The target is an archaeal ArnR1-like winged helix-turn-helix domain-containing protein.

Target sequence: MNPWSSDTALKRRDKLYIMAEILDIAKDGTLKTQIMYKANLSFTQLNDYLEFMLKIKLLEKIVENDKEKYKATEKGLSFLQRYREMTQLLKGEENGSYKNNVKVPPPHLLKKN

Starting minibinder sequence: MSSAEERELLRIAIQILAVLMDSPKKELPKVEELGYIFVGKLPGRVARDFEARLKRMVAEKRAQ

This is the structural model for those sequences.
């Protein structure tokens, strides 16, 4: 059964963010439990993401010092690079109206007055 | 978001999609699966254009 259909996908989970985070963690080969900890995922969530990402070859399994690890593929790194470009564009949106040398405090200042 | 920023966002989203579709056509994810990866990430206008492009790209890949 695909975990990507149904109401779960409608509930907002930013799957791109999580996939990118996993790829960033796994750039050099990383243990499954370390990915879970660093990405703050449950075992169920992690297994779903890893299964999907292995299927579409964003990740691969490797063996290093007799330990099974997950490592971003070239395809996975290409995905991560495009995702970073997307997030930079979205960050530029928050700076769009302001001068170069003024850092707006996050939301307090902008919203009301 | 400006129209120029929306076009750039769409372009980047299509590039991500192209990466995800870089596989044998028998192993292509479903249109729905590809679309759900982007749920909540794209503004409504961009999301609509992206969905149309996604369907076209999948159909083209399967026709090859």
């Amino acid at each position: 059964m695909n975990p990507w259909s149904s109401d779960t996908a409608l509930k907002r989970r930013d799957k791109l963010y999580i996939m990118a985070e996993i790829l960033d963690i796994a750039k050099d080969g990383t243990l499954k439990t370390q990915i879970m900890y660093k990405a703050n995922l449950s075992f169920t969530q992690l297994n779903d993401y890893l299964e999907f990402m292995l299927k579409i070859k964003l990740l691969e399994k490797i063996v290093e010092n007799d330990k099974e690890k997950y490592k971003a593929t070239e395809k996975g790194l290409s995905f991560l690079q495009r995702y970073r470009e997307m997030t930079q564009l979205l960050k530029g949106e928050e700076n769009g109206s302001y001068k170069n040398n003024v850092k707006v405090p996050p939301p307090h200042l902008l919203k009301k007055n | 978001m400006s129209s120029a920023e929306e076009r750039e966002l769409l372009r980047i989203a299509i590039q991500i999609l192209a990466v995800l579709m870089d596989s044998p056509k028998k192993e292509l994810p479903k249109v729905e699966e590809l679309g759900y990866i982007f749920v909540g990430k794209l503004p409504g206008r961009v999301a609509r254009d992206f969905e149309a492009r996604l369907k076209r790209m999948v159909a083209e890949k399967r026709a090859q």

All structures and binding effects here are model predictions, and experiments might show something different.

What happens with E8Y+D22I, given that the binder's E8, in helix 1, lies against target L89, and its loop residue D22 makes a backbone hydrogen bond to target K75? Predicted affinity falls sharply, and the starting design remains the incumbent. The model finds no reliable placement, so there are no new contacts to read. Exchanging two acids for hydrophobic side chains may be costly, but we cannot say which exchange matters.

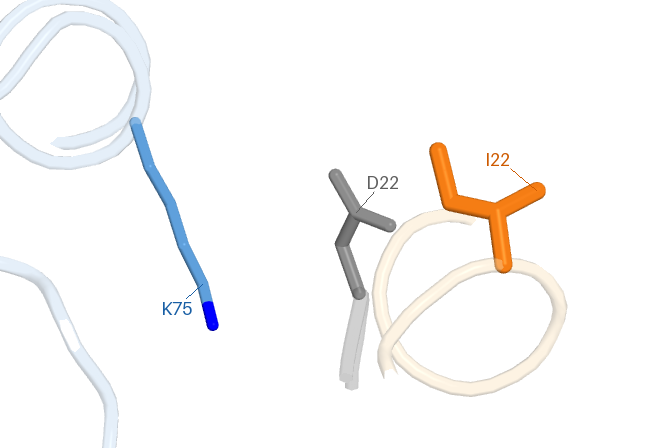
D22I beside target K75, with the old side chain in gray, the new one in orange and the target in blue. These views use one predicted model apiece and draw its polar contacts as dashes; the text follows the consensus of the predictions, so the two can differ.

How does Q15Y+V39Y fare, where the binder's Q15 in helix 1 rests on target R82 and its V39 in helix 2 has no lasting target contact? The pair is predicted to weaken binding greatly. The binder's position becomes uncertain, perhaps because one of these sites has trouble housing a large ring.

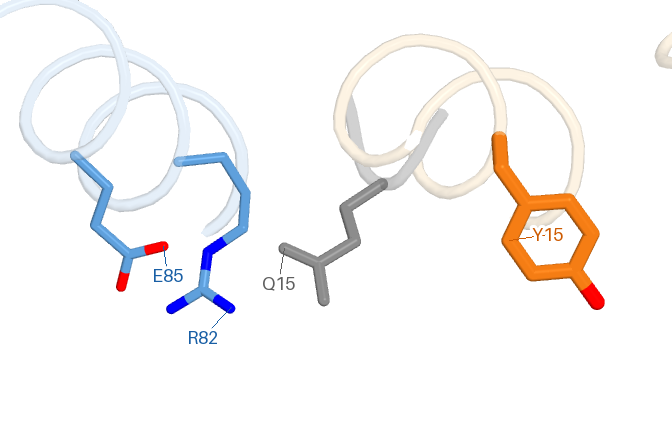
Q15Y with target R82 and E85.

What about Q15S+Y36F, which shortens the side chain on target R82 and takes the hydroxyl from a helix 2 ring that touches target W4? Predicted affinity rises, and both changes enter the new incumbent. The binder shifts: its S15 only grazes target R82, its F36 meets target K15, and its K41 loses a hydrogen bond to target Y83. Phenylalanine may suit the hydrocarbon stretch of the target's lysine, although neither change can be credited alone.

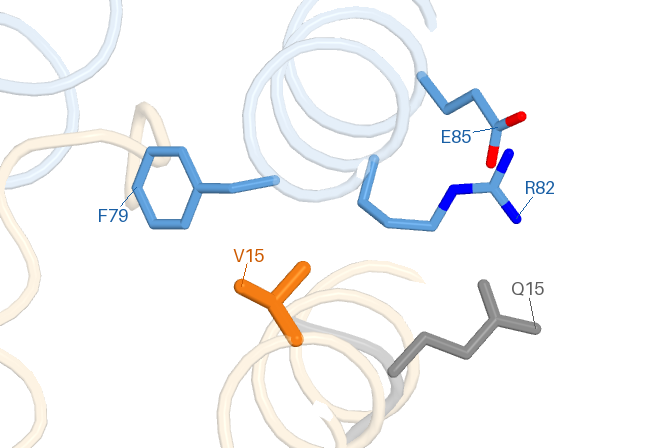
Q15V with target F79, R82 and E85.

I have taken that design one step out of turn, since Q15V+F38S comes just before it and is compared with the starting design. What does that pair do, replacing the binder's Q15 on target R82 and its helix 2 residue F38 on target L16? It is predicted to weaken binding severely and is not kept. No dependable complex emerges. Serine probably covers leucine poorly, and valine is a less ready helix former than glutamine. The incumbent going forward is therefore Q15S+Y36F.

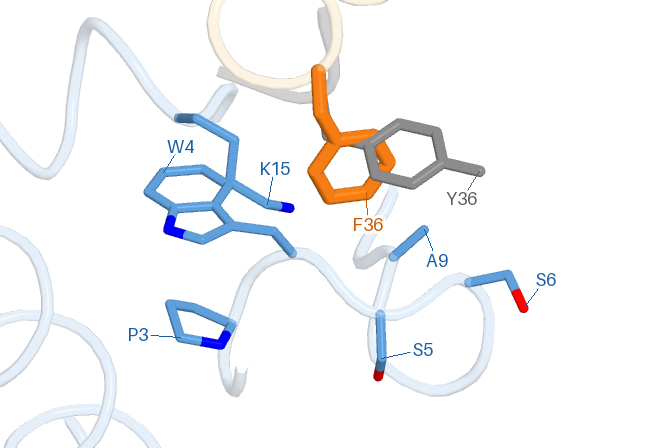
Y36F among target residues including W4, A9 and K15.

Would you keep I12Y+I16M in helix 1, where the binder's I12 touches target E85, M86 and L89, and its I16 touches target F79, R82 and M86? This design is predicted to weaken binding. Binder Y12 gives up target L89, while binder M16 keeps the old partners and adds target L16 and Y83. A longer reach need not mean a better fit, and the compact isoleucines may match this surface more closely.

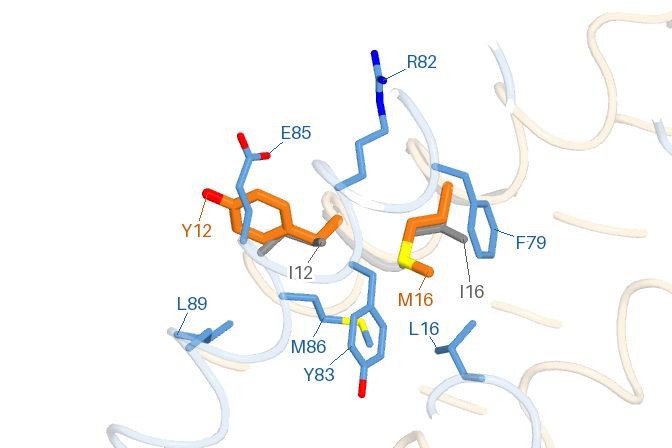
I12Y+I16M with target residues including F79, R82, E85, M86 and L89.

What follows from E8K+L42M, which reverses a charge next to target L89 and replaces a loop leucine that just brushes target M86? Predicted affinity falls. Binder K8 still meets target L89, but binder M42 has no stable partner. In the shifted complex, binder P29 gains target F52 and binder K41 leaves target M86. Thinner coverage of that methionine is one possible cause.

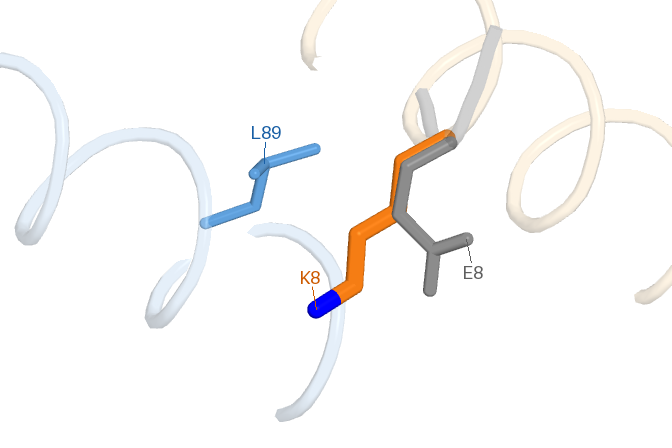
E8K next to target L89.

How does the target take M1Y+I37F, when the binder's terminal M1 lies on target E93 and its I37, in helix 2, sits against target L16, M19 and F52? There is a large fall in predicted affinity. Yet binder Y1 hydrogen-bonds to target E93 and the backbone of target L89, and binder F37 adds target K15 to the old partners. The binder also moves, and its L9, V19 and L20 lose target M86, S78 and L58, respectively. The local gains may come at the expense of helix 1's seating.

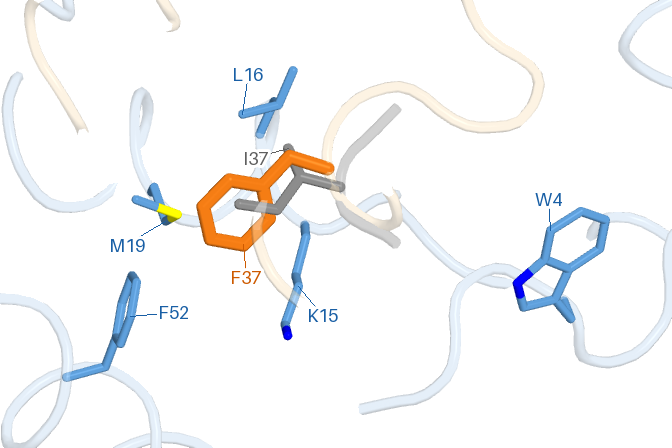
I37F with target W4, K15, L16, M19 and F52.

Where does S15Q+V19I lead, with the binder's S15 hardly reaching target R82 and its V19, in helix 1, touching target K75, S78 and F79? It is predicted to strengthen binding and becomes the incumbent. Binder Q15 rests on target R82 again, while binder I19 keeps valine's partners and adds a backbone hydrogen bond to target K75. The binder resettles, trading some contacts elsewhere, including the loss of a salt bridge from its E33 to target K55. Both larger side chains plausibly fill space along helix 1, but their contributions cannot be separated.

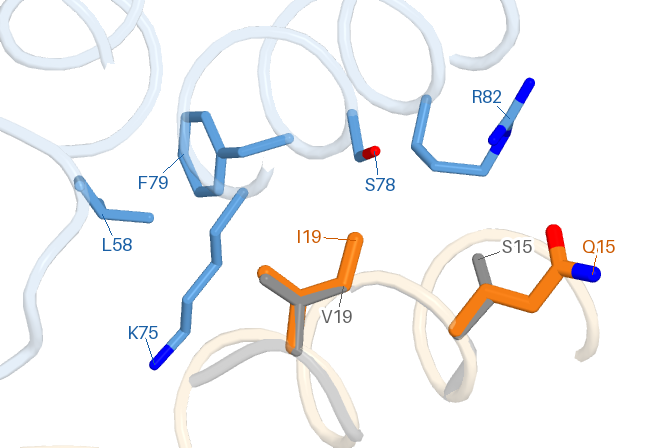
S15Q+V19I with target L58, K75, S78, F79 and R82.

What do larger aromatics do in F38W+L42F, where the binder's F38 lies on target L16 and its L42 skims target M86? They are predicted to weaken binding. Both new rings reach target M86, and binder W38 retains target L16, but the binder moves and its I37 loses target F52. The added bulk may push helix 2 away from a better position.

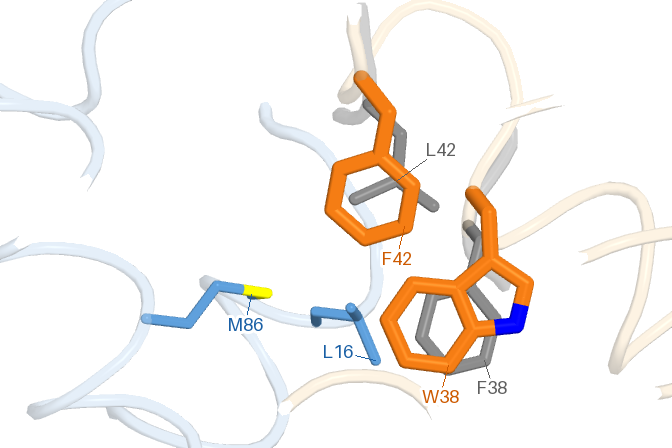
F38W+L42F beside target L16 and M86.

What would you expect of D22L+E33R, given that the binder's D22 backbone bonds to target K75 and its E33, in helix 2, lightly touches target F52 and K55? Predicted affinity falls steeply. With no trustworthy arrangement of the complex, we can only infer a cause: removing two acids and adding an arginine may be unfavorable near the target's lysines.

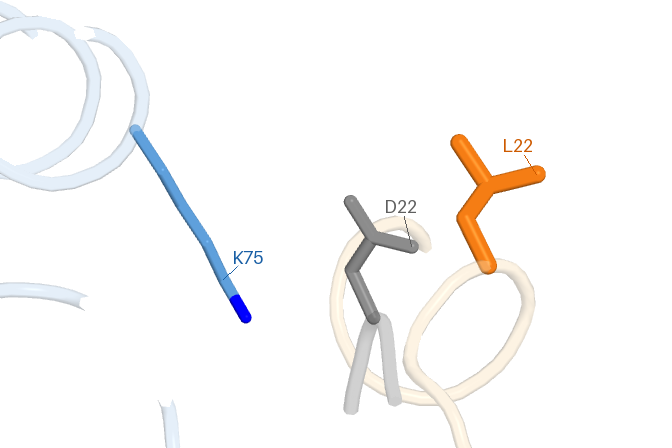
D22L near target K75.

And if acids are added, with Q15E+I16D replacing the glutamine on target R82 and the isoleucine against target F79, R82 and M86? The design is predicted to weaken binding by a wide margin, and the model cannot place it with confidence. Although the target's arginine offers a positive charge, binder position 16 also faces nonpolar side chains. Burying aspartate there probably costs more than charge pairing could repay.

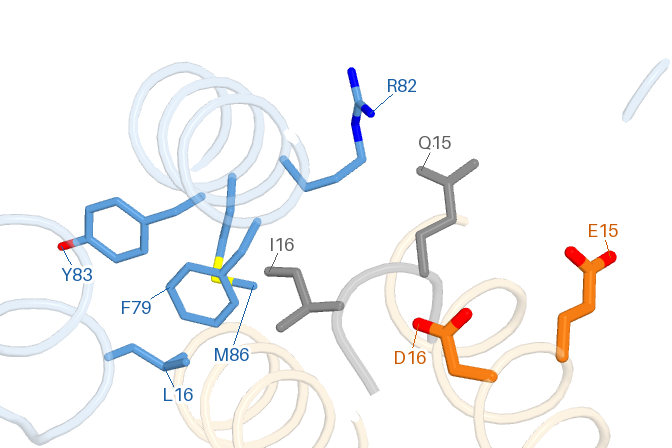
Q15E+I16D with target L16, F79, R82, Y83 and M86.

How much does M1Y+S2Y matter at the binder's tip, where M1 touches and hydrogen-bonds to target E93 and binder S2 has no regular partner? Predicted affinity falls a long way. Neither tyrosine holds a contact with the target, and binder E6 replaces binder E5 as the acid close to target E93. Losing the terminal contact may contribute, though the contacts hardly explain so large a fall.

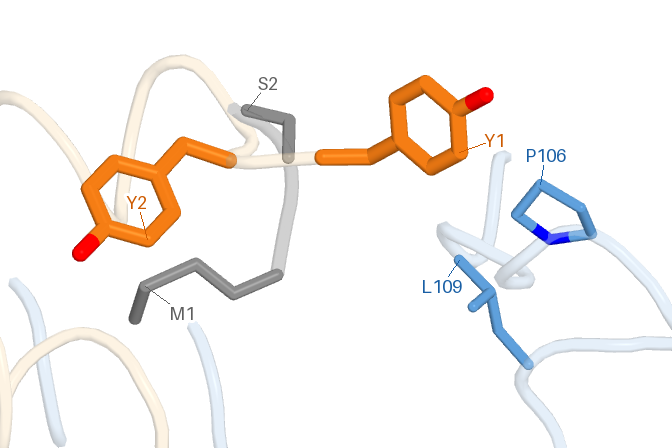
M1Y+S2Y with target P106 and L109.

What comes of M1R+I19N, which replaces that same methionine on target E93 and the isoleucine on target K75, S78 and F79? These changes are predicted to weaken binding markedly. Binder R1 forms a salt bridge with target E93 but lacks the earlier backbone hydrogen bond. Binder N19 gains a hydrogen bond to the backbone of target K75 and loses target S78. The new polar bonds may fail to make up for a nonpolar side chain beside target F79.

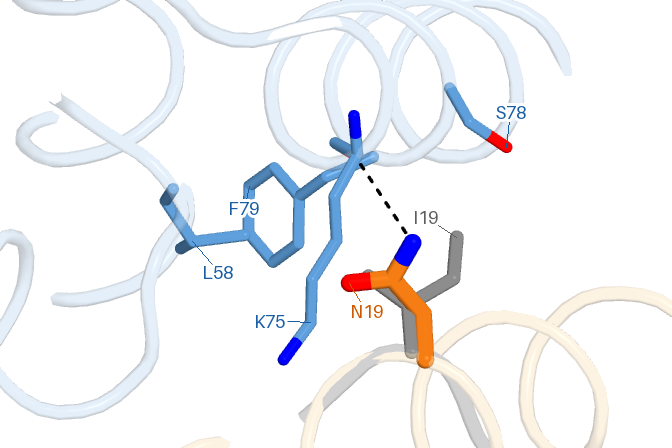
I19N with target L58, K75, S78 and F79.

Which way does E5L+F36W go, when the binder's E5 in helix 1 sits near the like charge of target E93 and its F36 rests on target K15? Predicted affinity falls. Binder L5 now touches target L89 and E93, and binder W36 stays on target K15, but binder M1 loses its backbone hydrogen bond to target E93. That loss, or the bulk of tryptophan, may outweigh the relief from repulsion.

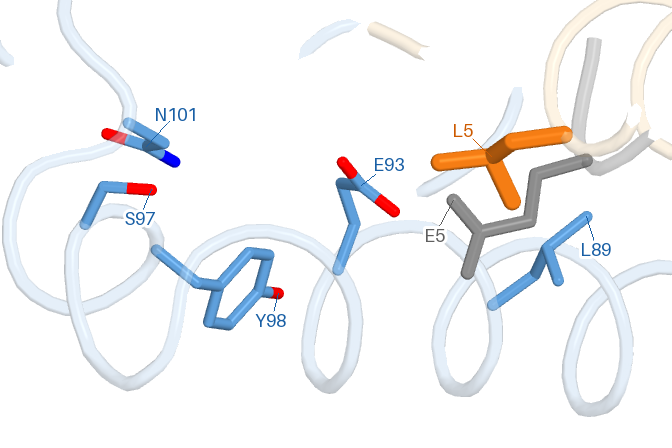
E5L with target L89, E93, S97, Y98 and N101.

What is the effect of E8R+F38L, replacing the glutamate on target L89 and the phenylalanine on target L16? Predicted affinity rises sharply, and the incumbent takes both changes. Binder R8 keeps target L89, while binder L38 reaches both target L16 and M86. As the binder repositions, its L9 regains target M86 and its D22 forms a salt bridge with target K75, though some contacts with target F52 and I56 go.

Leucine may let the helices settle where a ring does not, and arginine may suit the region around target E85 and E93. Still, lysine at binder position 8 belonged to a losing design, as did a tryptophan at 38 that also reached target M86. Neither positive charge nor that contact guarantees a gain, and the credit belongs to the pair.

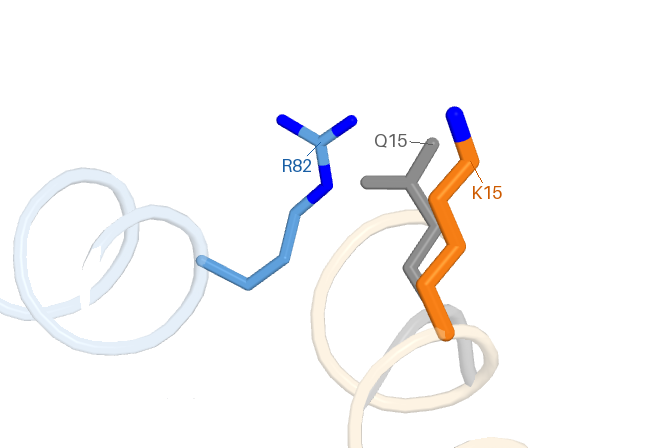
F38L beside target L16 and M86.

How does P24D+K30E compare, where the binder's loop residue P24 grazes target K55 and I56, and its K30 in helix 2 leans on target F52? Predicted affinity is about the same, and the incumbent stays. Binder D24 has no persistent contact, while binder E30 still meets target F52, perhaps through its hydrocarbon portion. Salt bridges from binder D22 and E27 to target K75 and K55 disappear, which suggests that they contribute little or that something offsets their loss.

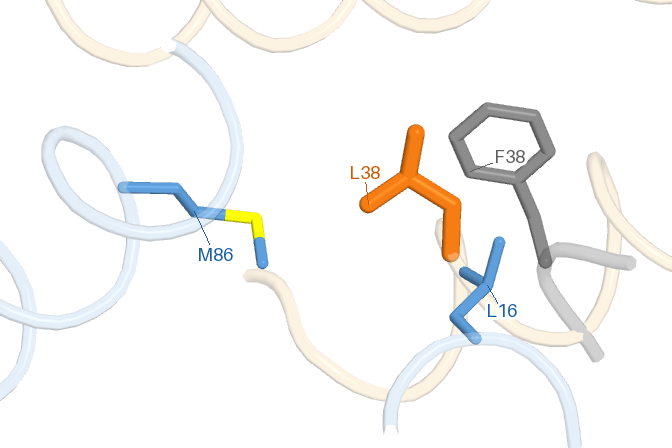
F38L, as carried in the incumbent, with target L16 and M86.



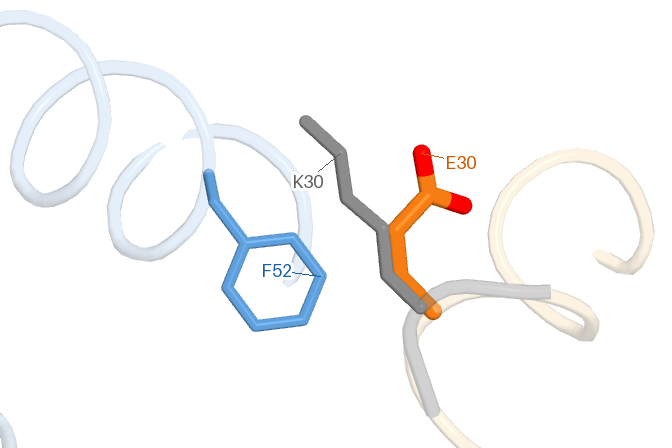
K30E next to target F52.

What about I14T+F50A, which shrinks binder residues in helices 1 and 3 that make no sustained contact with the target? Predicted affinity is essentially unchanged, and neither change is kept. The new side chains also stay off the target, and binder V31 picks up target F52. These positions probably tolerate change because they lie outside the interface, although that tells us little about the binder's own stability.

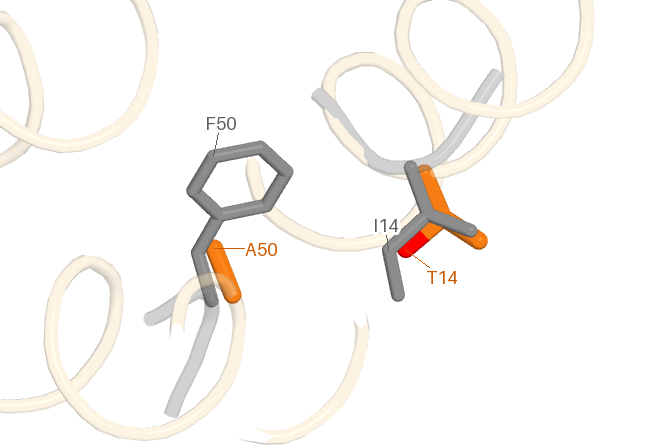
I14T+F50A, with no target residue near enough to be drawn.

The best design overall carries E8R+V19I+Y36F+F38L, with glutamine back at position 15, and is predicted to bind far more strongly than the start.

Its sequence: MSSAEERRLLRIAIQILAILMDSPKKELPKVEELGFILVGKLPGRVARDFEARLKRMVAEKRAQ

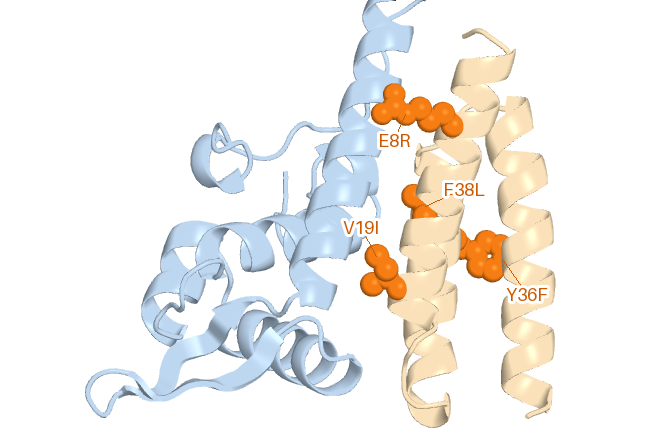
The whole final complex, with the target in pale blue, the binder in pale orange and side chains that differ from the start as orange spheres.

So what does this target want? The predictions favor medium-sized aliphatic side chains over its nonpolar surface. In helix 1, binder L9, I12, I16, I19 and L20 together cover target F79, M86 and L89, flanked by binder R8 on target L89 and binder Q15 on target R82. In helix 2, binder L34, I37 and L38 gather around target L16. At the rim, the favored design pairs opposite charges: binder D22, E27 and E33 with target K75, K55 and K15, and binder K41 with target D14. It also keeps methionine at binder position 1 and phenylalanine at 36.

The predictions disfavor designs with bulkier aromatics at binder positions 1, 12, 15, 37 or 38, polar or charged replacements at 16, 19 or 38, or a hydrophobic residue in place of binder D22. Because the changes come in pairs, each of these preferences is an inference. Across the designs, how the two helices sit together appears to matter more than how many neighbors any one side chain gains.